Biochemist: The target is a phage tail assembly chaperone-like domain-containing protein from Desulfovibrio.

Target sequence: MAARASRLRAARDALLAATDKFMLADYPISSAELVEVKSYRQMLRDLPAQEGAPFDGGGDDTPWPAIPQL

Starting antibody Fv, numbered sequentially along each chain: VH: QVQLQQSGADLVRPGASVKLSCTASGFTFTNYPMHWVKQRPEQGLEWIGRIKPKTGKTKYAPKFQDKATLTADTSSNTAYLQLSSLTSEDTAVYYCGRGNPMSSWGQGTTLTVSS VL: DIVMTQSQKLMSTSVGDRVSITCKASQIVGMFVAWYQQKPGQSPKPLIYLTSFRHTGVPDRFTGSGSGTDFTLTINNVQSDDLADYFCLQLFYGPNTFGAGTKLELK

This is the structural model for those sequences.
Amino acid sequence: MAARASRLRAARDALLAATDKFMLADYPISSAELVEVKSYRQMLRDLPAQEGAPFDGGGDDTPWPAIPQL
Amino acid sequence: QVQLQQSGADLVRPGASVKLSCTASGFTFTNYPMHWVKQRPEQGLEWIGRIKPKTGKTKYAPKFQDKATLTADTSSNTAYLQLSSLTSEDTAVYYCGRGNPMSSWGQGTTLTVSS
Amino acid sequence: DIVMTQSQKLMSTSVGDRVSITCKASQIVGMFVAWYQQKPGQSPKPLIYLTSFRHTGVPDRFTGSGSGTDFTLTINNVQSDDLADYFCLQLFYGPNTFGAGTKLELK
């Protein structure tokens, strides 16, 4: 439980960090694409509190949100 | 146990349409995106698109935008790939897969388009 | 579309060797790279996701690395069971795109 929860948060934080650049005000991204990235990031933030968390701790059975497909 | 069972091999004529199925078991179908991938020996693996079963929202590779239609039936836990206006270029093995990235793959469906 | 280039189509190796399979993206894709193994007549099997995370049940001798545009799947202590085709995939920029594959065979 605690170890899986820590691994889930670590993997989730890595995905947030990988998408931080899209939040910069001057990043060249369309309004529609920005909405998708924001939604993805919010679903990532919500994942550890989702029913059934921490799942398998960020592995294959973790219900990762759909990647934006920019 | 996670399973994706795809429909059987199909032989069809040019100009027809076909609907391939992928039935899920062993997981909550609506929690995971479902992807479709085409494989040919000379062209390798090509991502067709994905569907979010809960909402029905789709994304397609541009190459497949006018060829493929993805649907999902949450009452039967089944994802579908419809291919229209078939040509010999559509002869391939088609896979469904669950997740981001695809962590579970179906066994594949061989489609042969021949006159 | 982002092109994922696996410059080596065929690699010959011996059991016990270390093999590195490379994949180069035509633009920066960050950490959103996965690796798959495929044996004849079988579906692809997931090995690595998010550049370096092993899929459940994948042996420690498979490691993924890389950043930006340059990605590597390394197989330490190659076993006969590792003889297969290997594909990289980028999955953040639409459309998702696969490398053309690298076949690993015994010398």
């Amino acid at each position: 439980m605690a170890a899986r929860a820590s691994r889930l948060r670590a993997a989730r934080d890595a995905l947030l960090a990988a998408t931080d650049k899209f939040m910069l005000a001057d990043y060249p991204i369309s309004s529609a694409e920005l909405v998708e990235v924001k939604s993805y990031r919010q679903m990532l933030r919500d994942l550890p509190a989702q029913e059934g968390a921490p799942f398998d701790g960020g592995g294959d059975d973790t219900p990762w949100p759909a990647i934006p497909q920019l | 146990q996670v399973q994706l069972q795809q429909s059987g091999a199909d032989l069809v004529r040019p100009g027809a349409s076909v609907k391939l199925s992928c039935t899920a078991s062993g997981f909550t179908f609506t929690n995971y995106p479902m992807h479709w991938v085409k494989q040919r020996p000379e062209q390798g693996l090509e991502w067709i698109g994905r569907i979010k079963p809960k909402t029905g929202k789709t994304k397609y590779a541009p190459k497949f935008q006018d060829k493929a239609t993805l649907t999902a039936d949450t009452s039967s836990n089944t994802a579908y790939l419809q291919l229209s206006s078939l040509t010999s270029e559509d002869t391939a093995v088609y896979y469904c897969g669950r997740g981001n990235p695809m962590s579970s793959w179906g066994q594949g469906t061989t489609l042969t388009v021949s006159s | 579309d982002i092109v994922m280039t696996q410059s080596q189509k065929l690699m010959s190796t011996s059991v016990g060797d270390r093999v590195s399979i490379t994949c180069k993206a035509s633009q920066i894709v960050g950490m959103f790279v996965a690796w798959y193994q495929q044996k004849p007549g079988q579906s692809p099997k997931p090995l690595i996701y998010l550049t370096s995370f092993r899929h459940t049940g994948v042996p420690d001798r498979f490691t993924g690395s890389g950043s930006g545009t340059d990605f590597t799947l390394t197989i330490n202590n190659v076993q006969s069971d590792d003889l297969a085709d290997y594909f990289c995939l980028q999955l953040f920029y639409g459309p998702n795109t696969f490398g053309a594959g690298t076949k690993l065979e015994l010398k």

Structural biologist: All structures and binding effects here are computed, not measured.

Biochemist: The first design combines H:P33Y and L:F32N (H: is heavy chain, L: is light, and target residues have no prefix). The proline touches A66, and the phenylalanine L15, A18 and T19. With only these changes, would binding stay the same?

Structural biologist: No, it is predicted to decrease. No reliable pose emerges, but polar asparagine may suit that largely nonpolar helix face poorly.

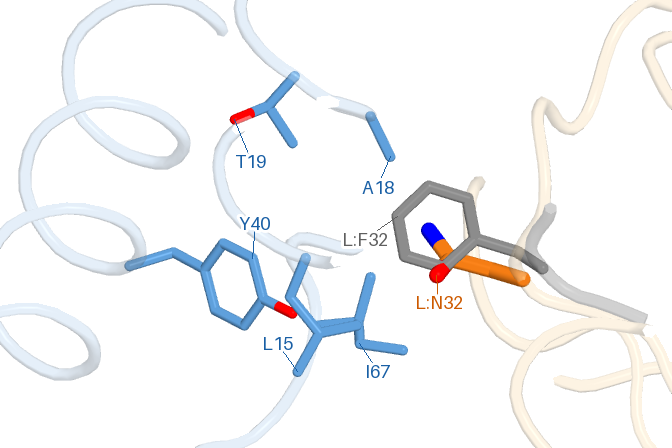
L:F32N near L15, A18 and T19, with the old side chain gray, the new one orange and target residues blue. Here and below, any dashes link polar atoms that lie close in one sampled model; the text counts only contacts that most of the models share.

Biochemist: L:T56 hydrogen-bonds to D60 through its backbone, and L:F92 nestles among T19, F22, I67, P68 and L70. Does L:T56D with L:F92A weaken or strengthen binding?

Structural biologist: It greatly weakens predicted binding, leaving the pose uncertain. Alanine could leave a cavity, and aspartate could repel D60.

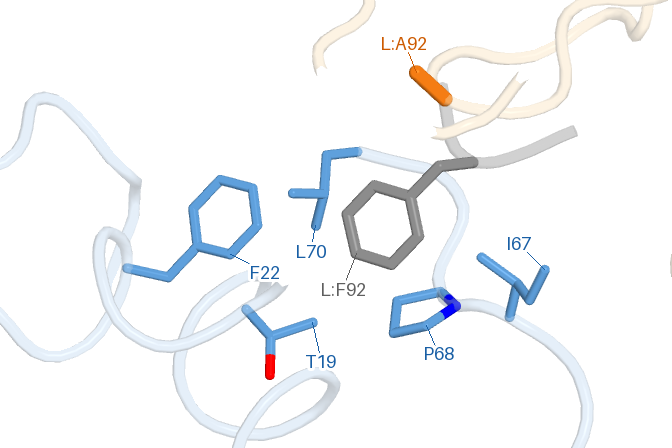
L:F92A with T19, F22, I67, P68 and L70.

Biochemist: I only have budget for improvements. Does H:K59S with L:F92L qualify? The lysine forms a salt bridge with E36 and bonds to P68's backbone.

Structural biologist: It doesn't; predicted binding is flat. The bridge goes, and leucine keeps only the F22 and L70 side of the pocket. A new bond from H:R50 to I67's backbone may compensate.

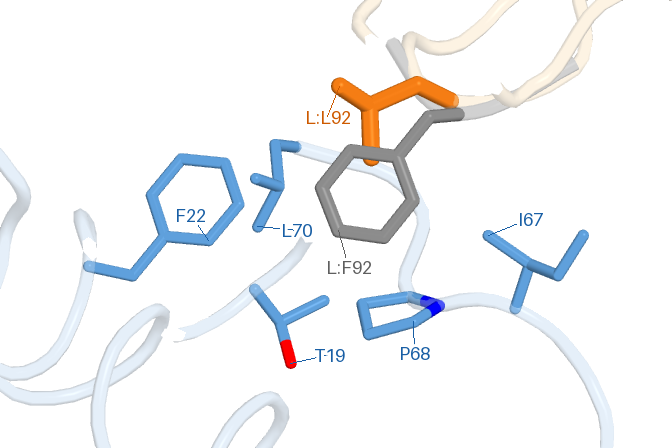
L:F92L with F22, I67 and L70.

Biochemist: L:L50 rests against L15. Claim: L:L50I is predicted to bind better than the parent. Agree or disagree?

Structural biologist: Disagree; it is modelled as about equal. Isoleucine adds A11, but contacts lapse elsewhere, including H:P33 with A66. The starting design remains the parent.

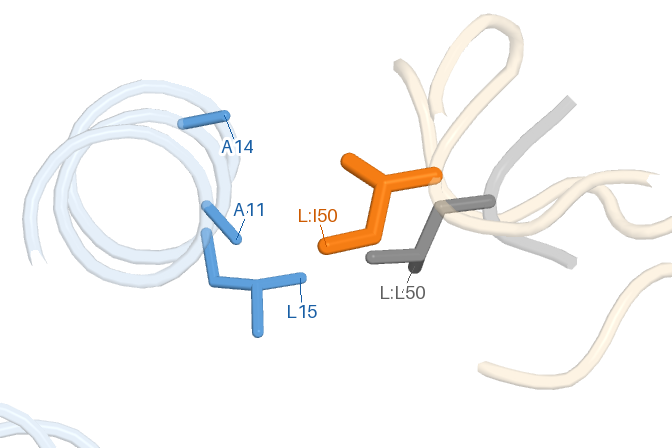
L:L50I with A11, A14 and L15.

Biochemist: L:Y93 hydrogen-bonds to K21 and touches F22 and L70, while L:G94 pairs backbones with L70. Characterise the outcome of L:Y93E with L:G94F.

Structural biologist: Severely impaired predicted binding, with no dependable pose. Losing the tyrosine ring or crowding the glycine's position could each upset CDR-L3.

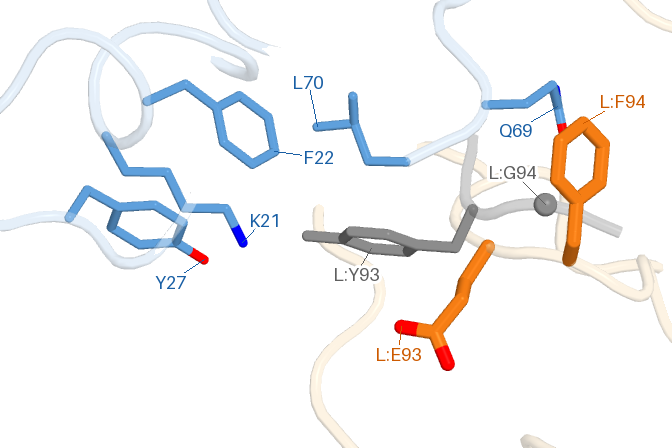
L:Y93E and L:G94F with K21, F22, Q69 and L70.

Biochemist: L:H55 lies against D60 and hydrogen-bonds to it. Is L:H55R with L:Y93F predicted to bind less well than the parent?

Structural biologist: Yes, much weaker binding is predicted. Phenylalanine lacks the hydroxyl for K21, and arginine may be too long despite its complementary charge, but the pose is too uncertain to tell.

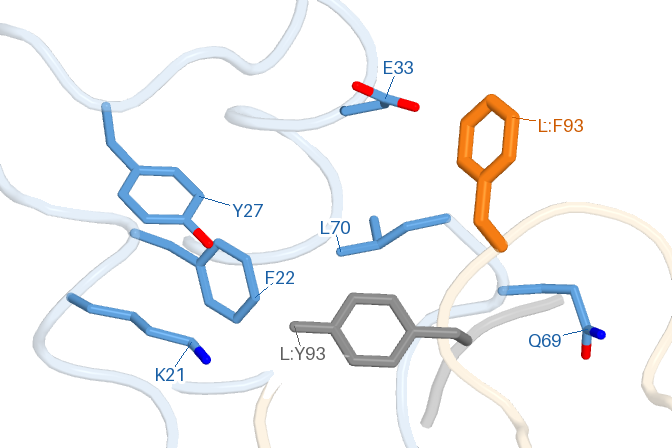
L:Y93F with K21, F22 and L70.

Biochemist: H:S103 touches D60. If H:S103H and L:G94V, replacing the glycine beside L70, were the only differences, would binding hold steady?

Structural biologist: No, it is expected to fall. There is no trustworthy pose, though both changes add bulk where space may be short.

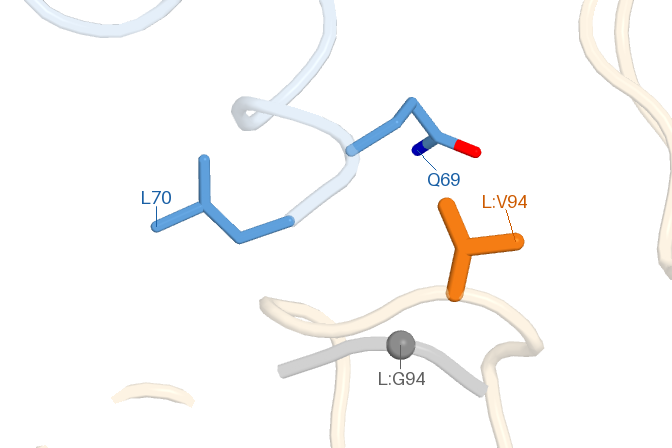
L:G94V with Q69 and L70.

Biochemist: H:P101 in CDR-H3 makes no lasting contact, while L:M31 touches A14 and A18. Does H:P101F with L:M31A weaken or strengthen binding?

Structural biologist: It strengthens predicted binding, and this becomes the parent. Phenylalanine reaches W64 and I67, while alanine only grazes A18. Covering that hydrophobic patch plausibly helps, though neither change is isolated.

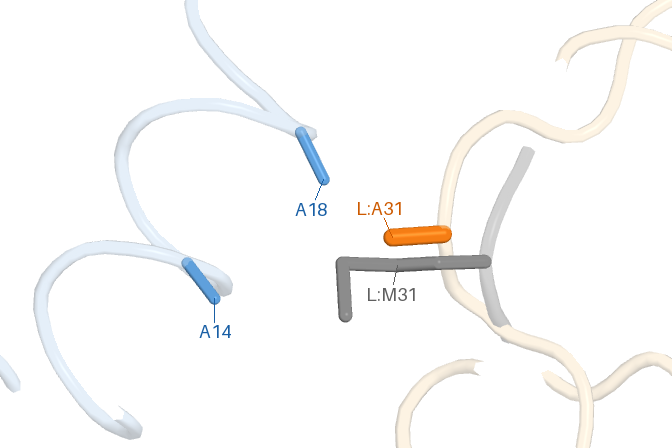
L:M31A with A14 and A18.

Biochemist: H:Y32 touches D61 and P63 and bonds to D61's backbone. H:N100 touches A66 and I67 and bonds to the backbone of P65 and I67. Does H:Y32V with H:N100F earn a place in my budget?

Structural biologist: It doesn't; predicted binding drops sharply, with no credible pose. Valine cannot supply tyrosine's hydrogen bond, and phenylalanine may crowd the target's loop.

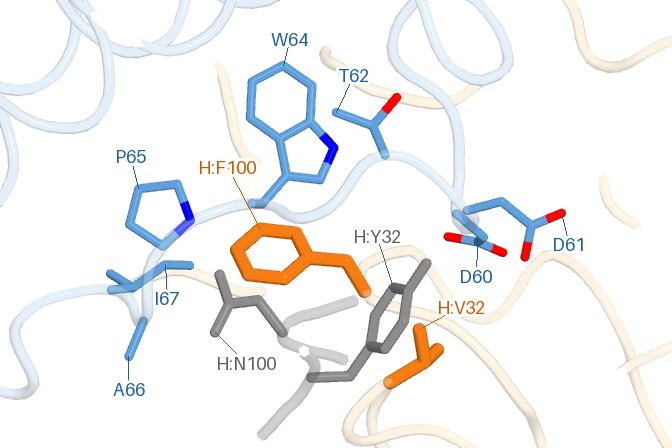
H:N100F and H:Y32V with D61, P65, A66 and I67.

Biochemist: Claim: H:N100A alone, replacing that same backbone-bonding asparagine, beats the parent. Agree or disagree?

Structural biologist: Agree, it is predicted to bind better and is carried forward. Alanine sits against W64 and I67, and L:F32 gains Y40. A small nonpolar fit apparently outweighs the lost hydrogen bonds.

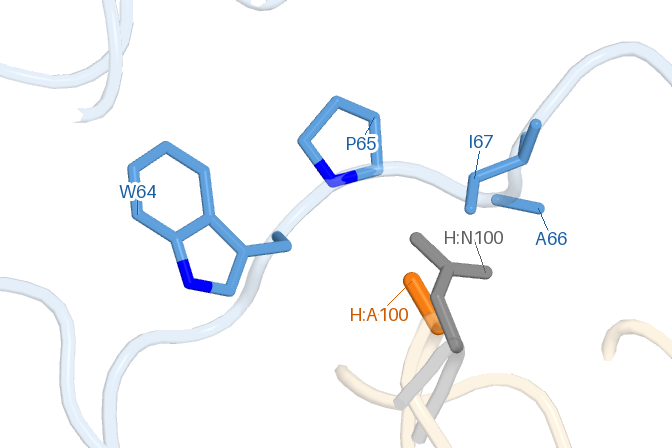
H:N100A with W64, P65, A66 and I67.

Biochemist: H:P33 touches A66, and L:F32 now spans L15, A18, T19, Y40 and I67. Characterise H:P33Y with L:F32L.

Structural biologist: Essentially unchanged predicted binding. Tyrosine keeps A66 and leucine only L15. The E36 bridge goes, but new CDR-H3 backbone bonds to D60 may offset that. With H:P33Y tolerated here, L:F32N looks the likelier culprit earlier, although the parent differs.

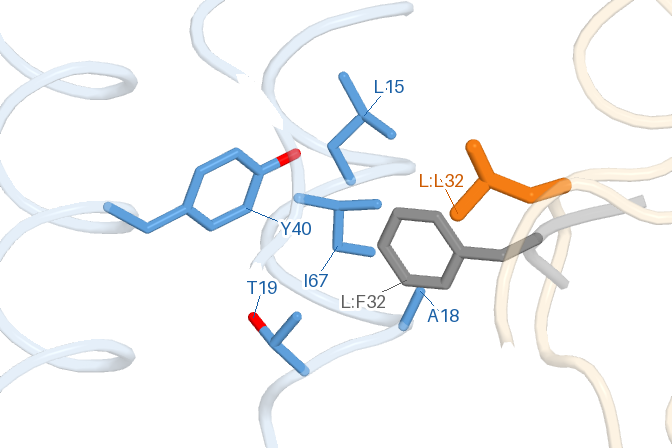
L:F32L with L15, A18, T19, Y40 and I67.

Biochemist: In this parent, L:Y93 leans on L70. Is L:Y93V expected to bind less well?

Structural biologist: Yes, weaker binding is predicted. Valine hardly reaches L70, and L:F32 loses Y40, suggesting that this position needs tyrosine's reach.

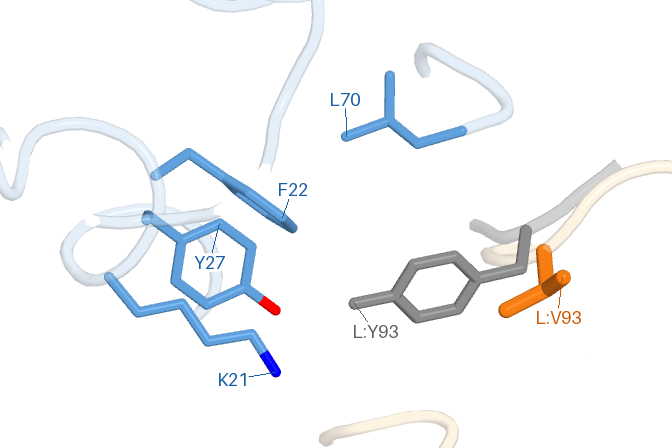
L:Y93V with K21, F22 and L70.

Biochemist: H:Y32 still lies on D61 and P63, and L:F92 fills the pocket by F22. With only H:Y32R and L:F92D changed, would binding stay the same?

Structural biologist: No, the prediction is a decrease. Arginine bonds to the backbone of D60 and D61, and aspartate pairs with K21. However, the pocket contacts vanish, as do the bridges from H:K59 to E36 and H:R98 to D61. The new polar contacts seem insufficient repayment.

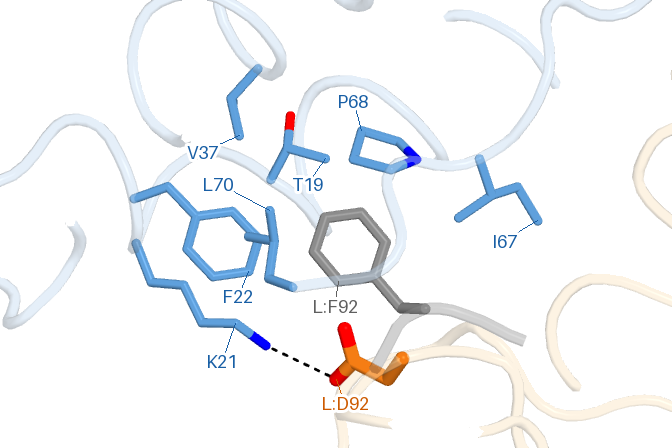
L:F92D with K21, F22, I67 and L70.

Biochemist: L:L50 now touches A14 and L15. Does L:L50I weaken or strengthen binding in this parent?

Structural biologist: It strengthens predicted binding and is kept. Isoleucine touches A11 and L15, just as when it was neutral, so its contacts don't explain the gain. The intervening changes may favor its branched shape.

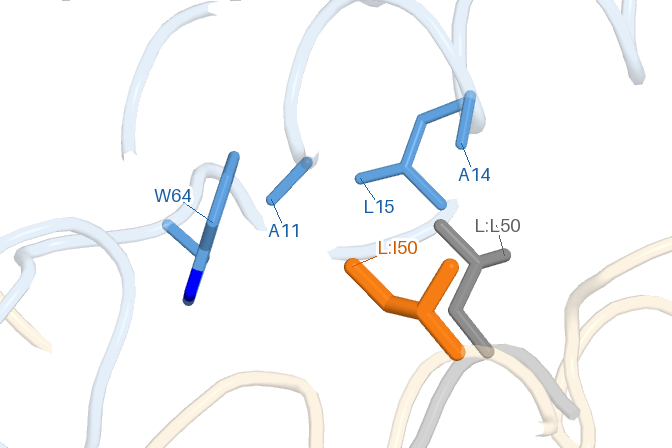
L:L50I with A11, A14, L15 and W64.

Biochemist: L:F53 covers A10 and A11, and L:G94 only brushes Q69 and L70. Does L:F53V with L:G94Y qualify for my budget?

Structural biologist: It doesn't; predicted binding goes down. Tyrosine meets Q69, but valine loses the helix, and the bonds from H:K59 to E36 and L:H55 to D60 disappear. Either change could be responsible.

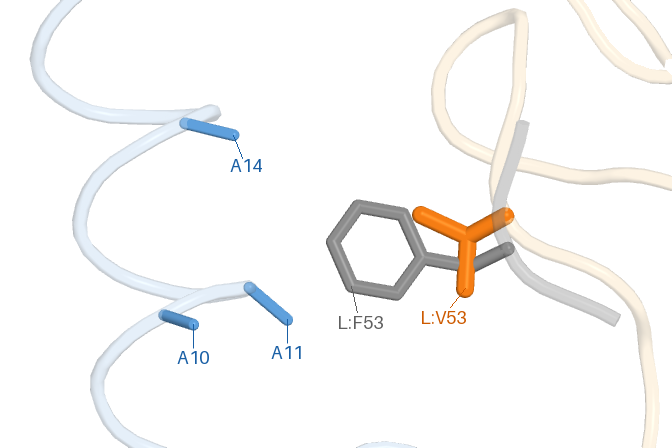
L:F53V with A10, A11 and A14.

Biochemist: H:Y32 retains its bond to D61, and H:F101 contacts L15, W64 and I67. Claim: H:Y32L with H:F101Y is expected to bind better. Agree or disagree?

Structural biologist: Disagree; it is modelled as far worse. Leucine keeps only P63, tyrosine loses L15, and H:R98 lets go of D60 and D61. A loosened hold on the acidic loop or a hydroxyl in a greasy site could be to blame.

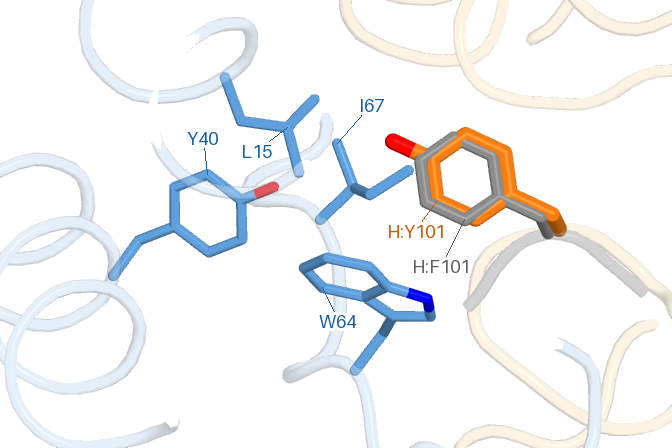
H:F101Y with L15, Y40, W64 and I67.

Biochemist: L:N96 hydrogen-bonds to Q69, and H:F101 still sits on L15, W64 and I67. Characterise H:F101W with L:N96Q.

Structural biologist: Improved predicted binding, so both are kept. Tryptophan holds the same partners, glutamine rests against Q69 without the hydrogen bond, and L:L91 regains I67. The larger ring may fill the patch better, but the changes share the credit.

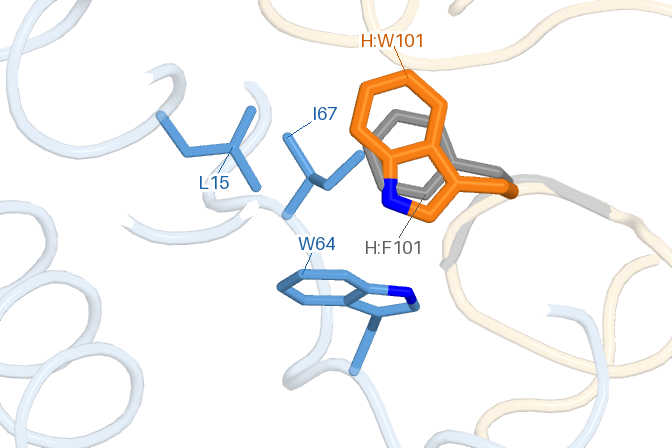
H:F101W with L15, W64 and I67.

Biochemist: Which design is best overall?

Structural biologist: That one, carrying H:N100A, H:P101W, L:M31A, L:L50I and L:N96Q. It is predicted to bind far better than the start, with a confidently modelled interface.

Final sequences: VH: QVQLQQSGADLVRPGASVKLSCTASGFTFTNYPMHWVKQRPEQGLEWIGRIKPKTGKTKYAPKFQDKATLTADTSSNTAYLQLSSLTSEDTAVYYCGRGAWMSSWGQGTTLTVSS VL: DIVMTQSQKLMSTSVGDRVSITCKASQIVGAFVAWYQQKPGQSPKPLIYITSFRHTGVPDRFTGSGSGTDFTLTINNVQSDDLADYFCLQLFYGPQTFGAGTKLELK

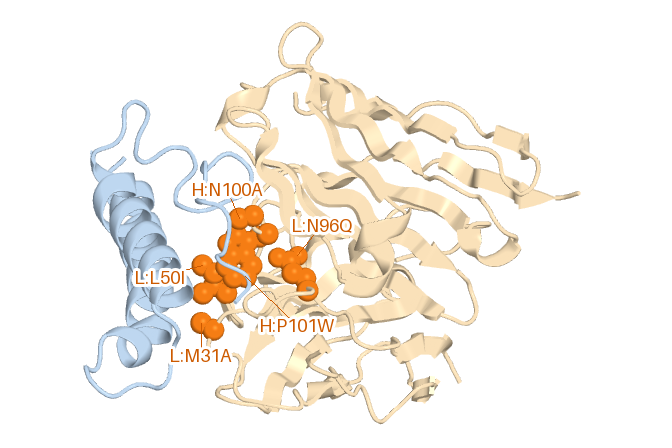
The final complex, with the target pale blue, the binder pale orange and side chains that differ from the start as orange spheres.

Biochemist: What does this target want from a binder?

Structural biologist: The predictions favor hydrophobic coverage of L15, W64 and I67: a large aromatic at H:101, a small alanine at H:100 and, in that setting, isoleucine at L:50. They favor keeping L:F32 and L:F53 against the helix, L:F92 in the F22 pocket and L:Y93 on L70. Leucine is tolerated at L:32 or L:92 in paired changes, without gain.

At the polar edges, they favor H:Y32, H:R98 and L:H55 holding the D60–D61 loop, while H:K59's bridge to E36 appears dispensable.

They argue against shortening L:Y93. Less certainly, because the changes come in pairs, they disfavor replacing H:Y32 or L:G94, a polar residue at L:32, a tiny or charged one at L:92, and bulk at H:100.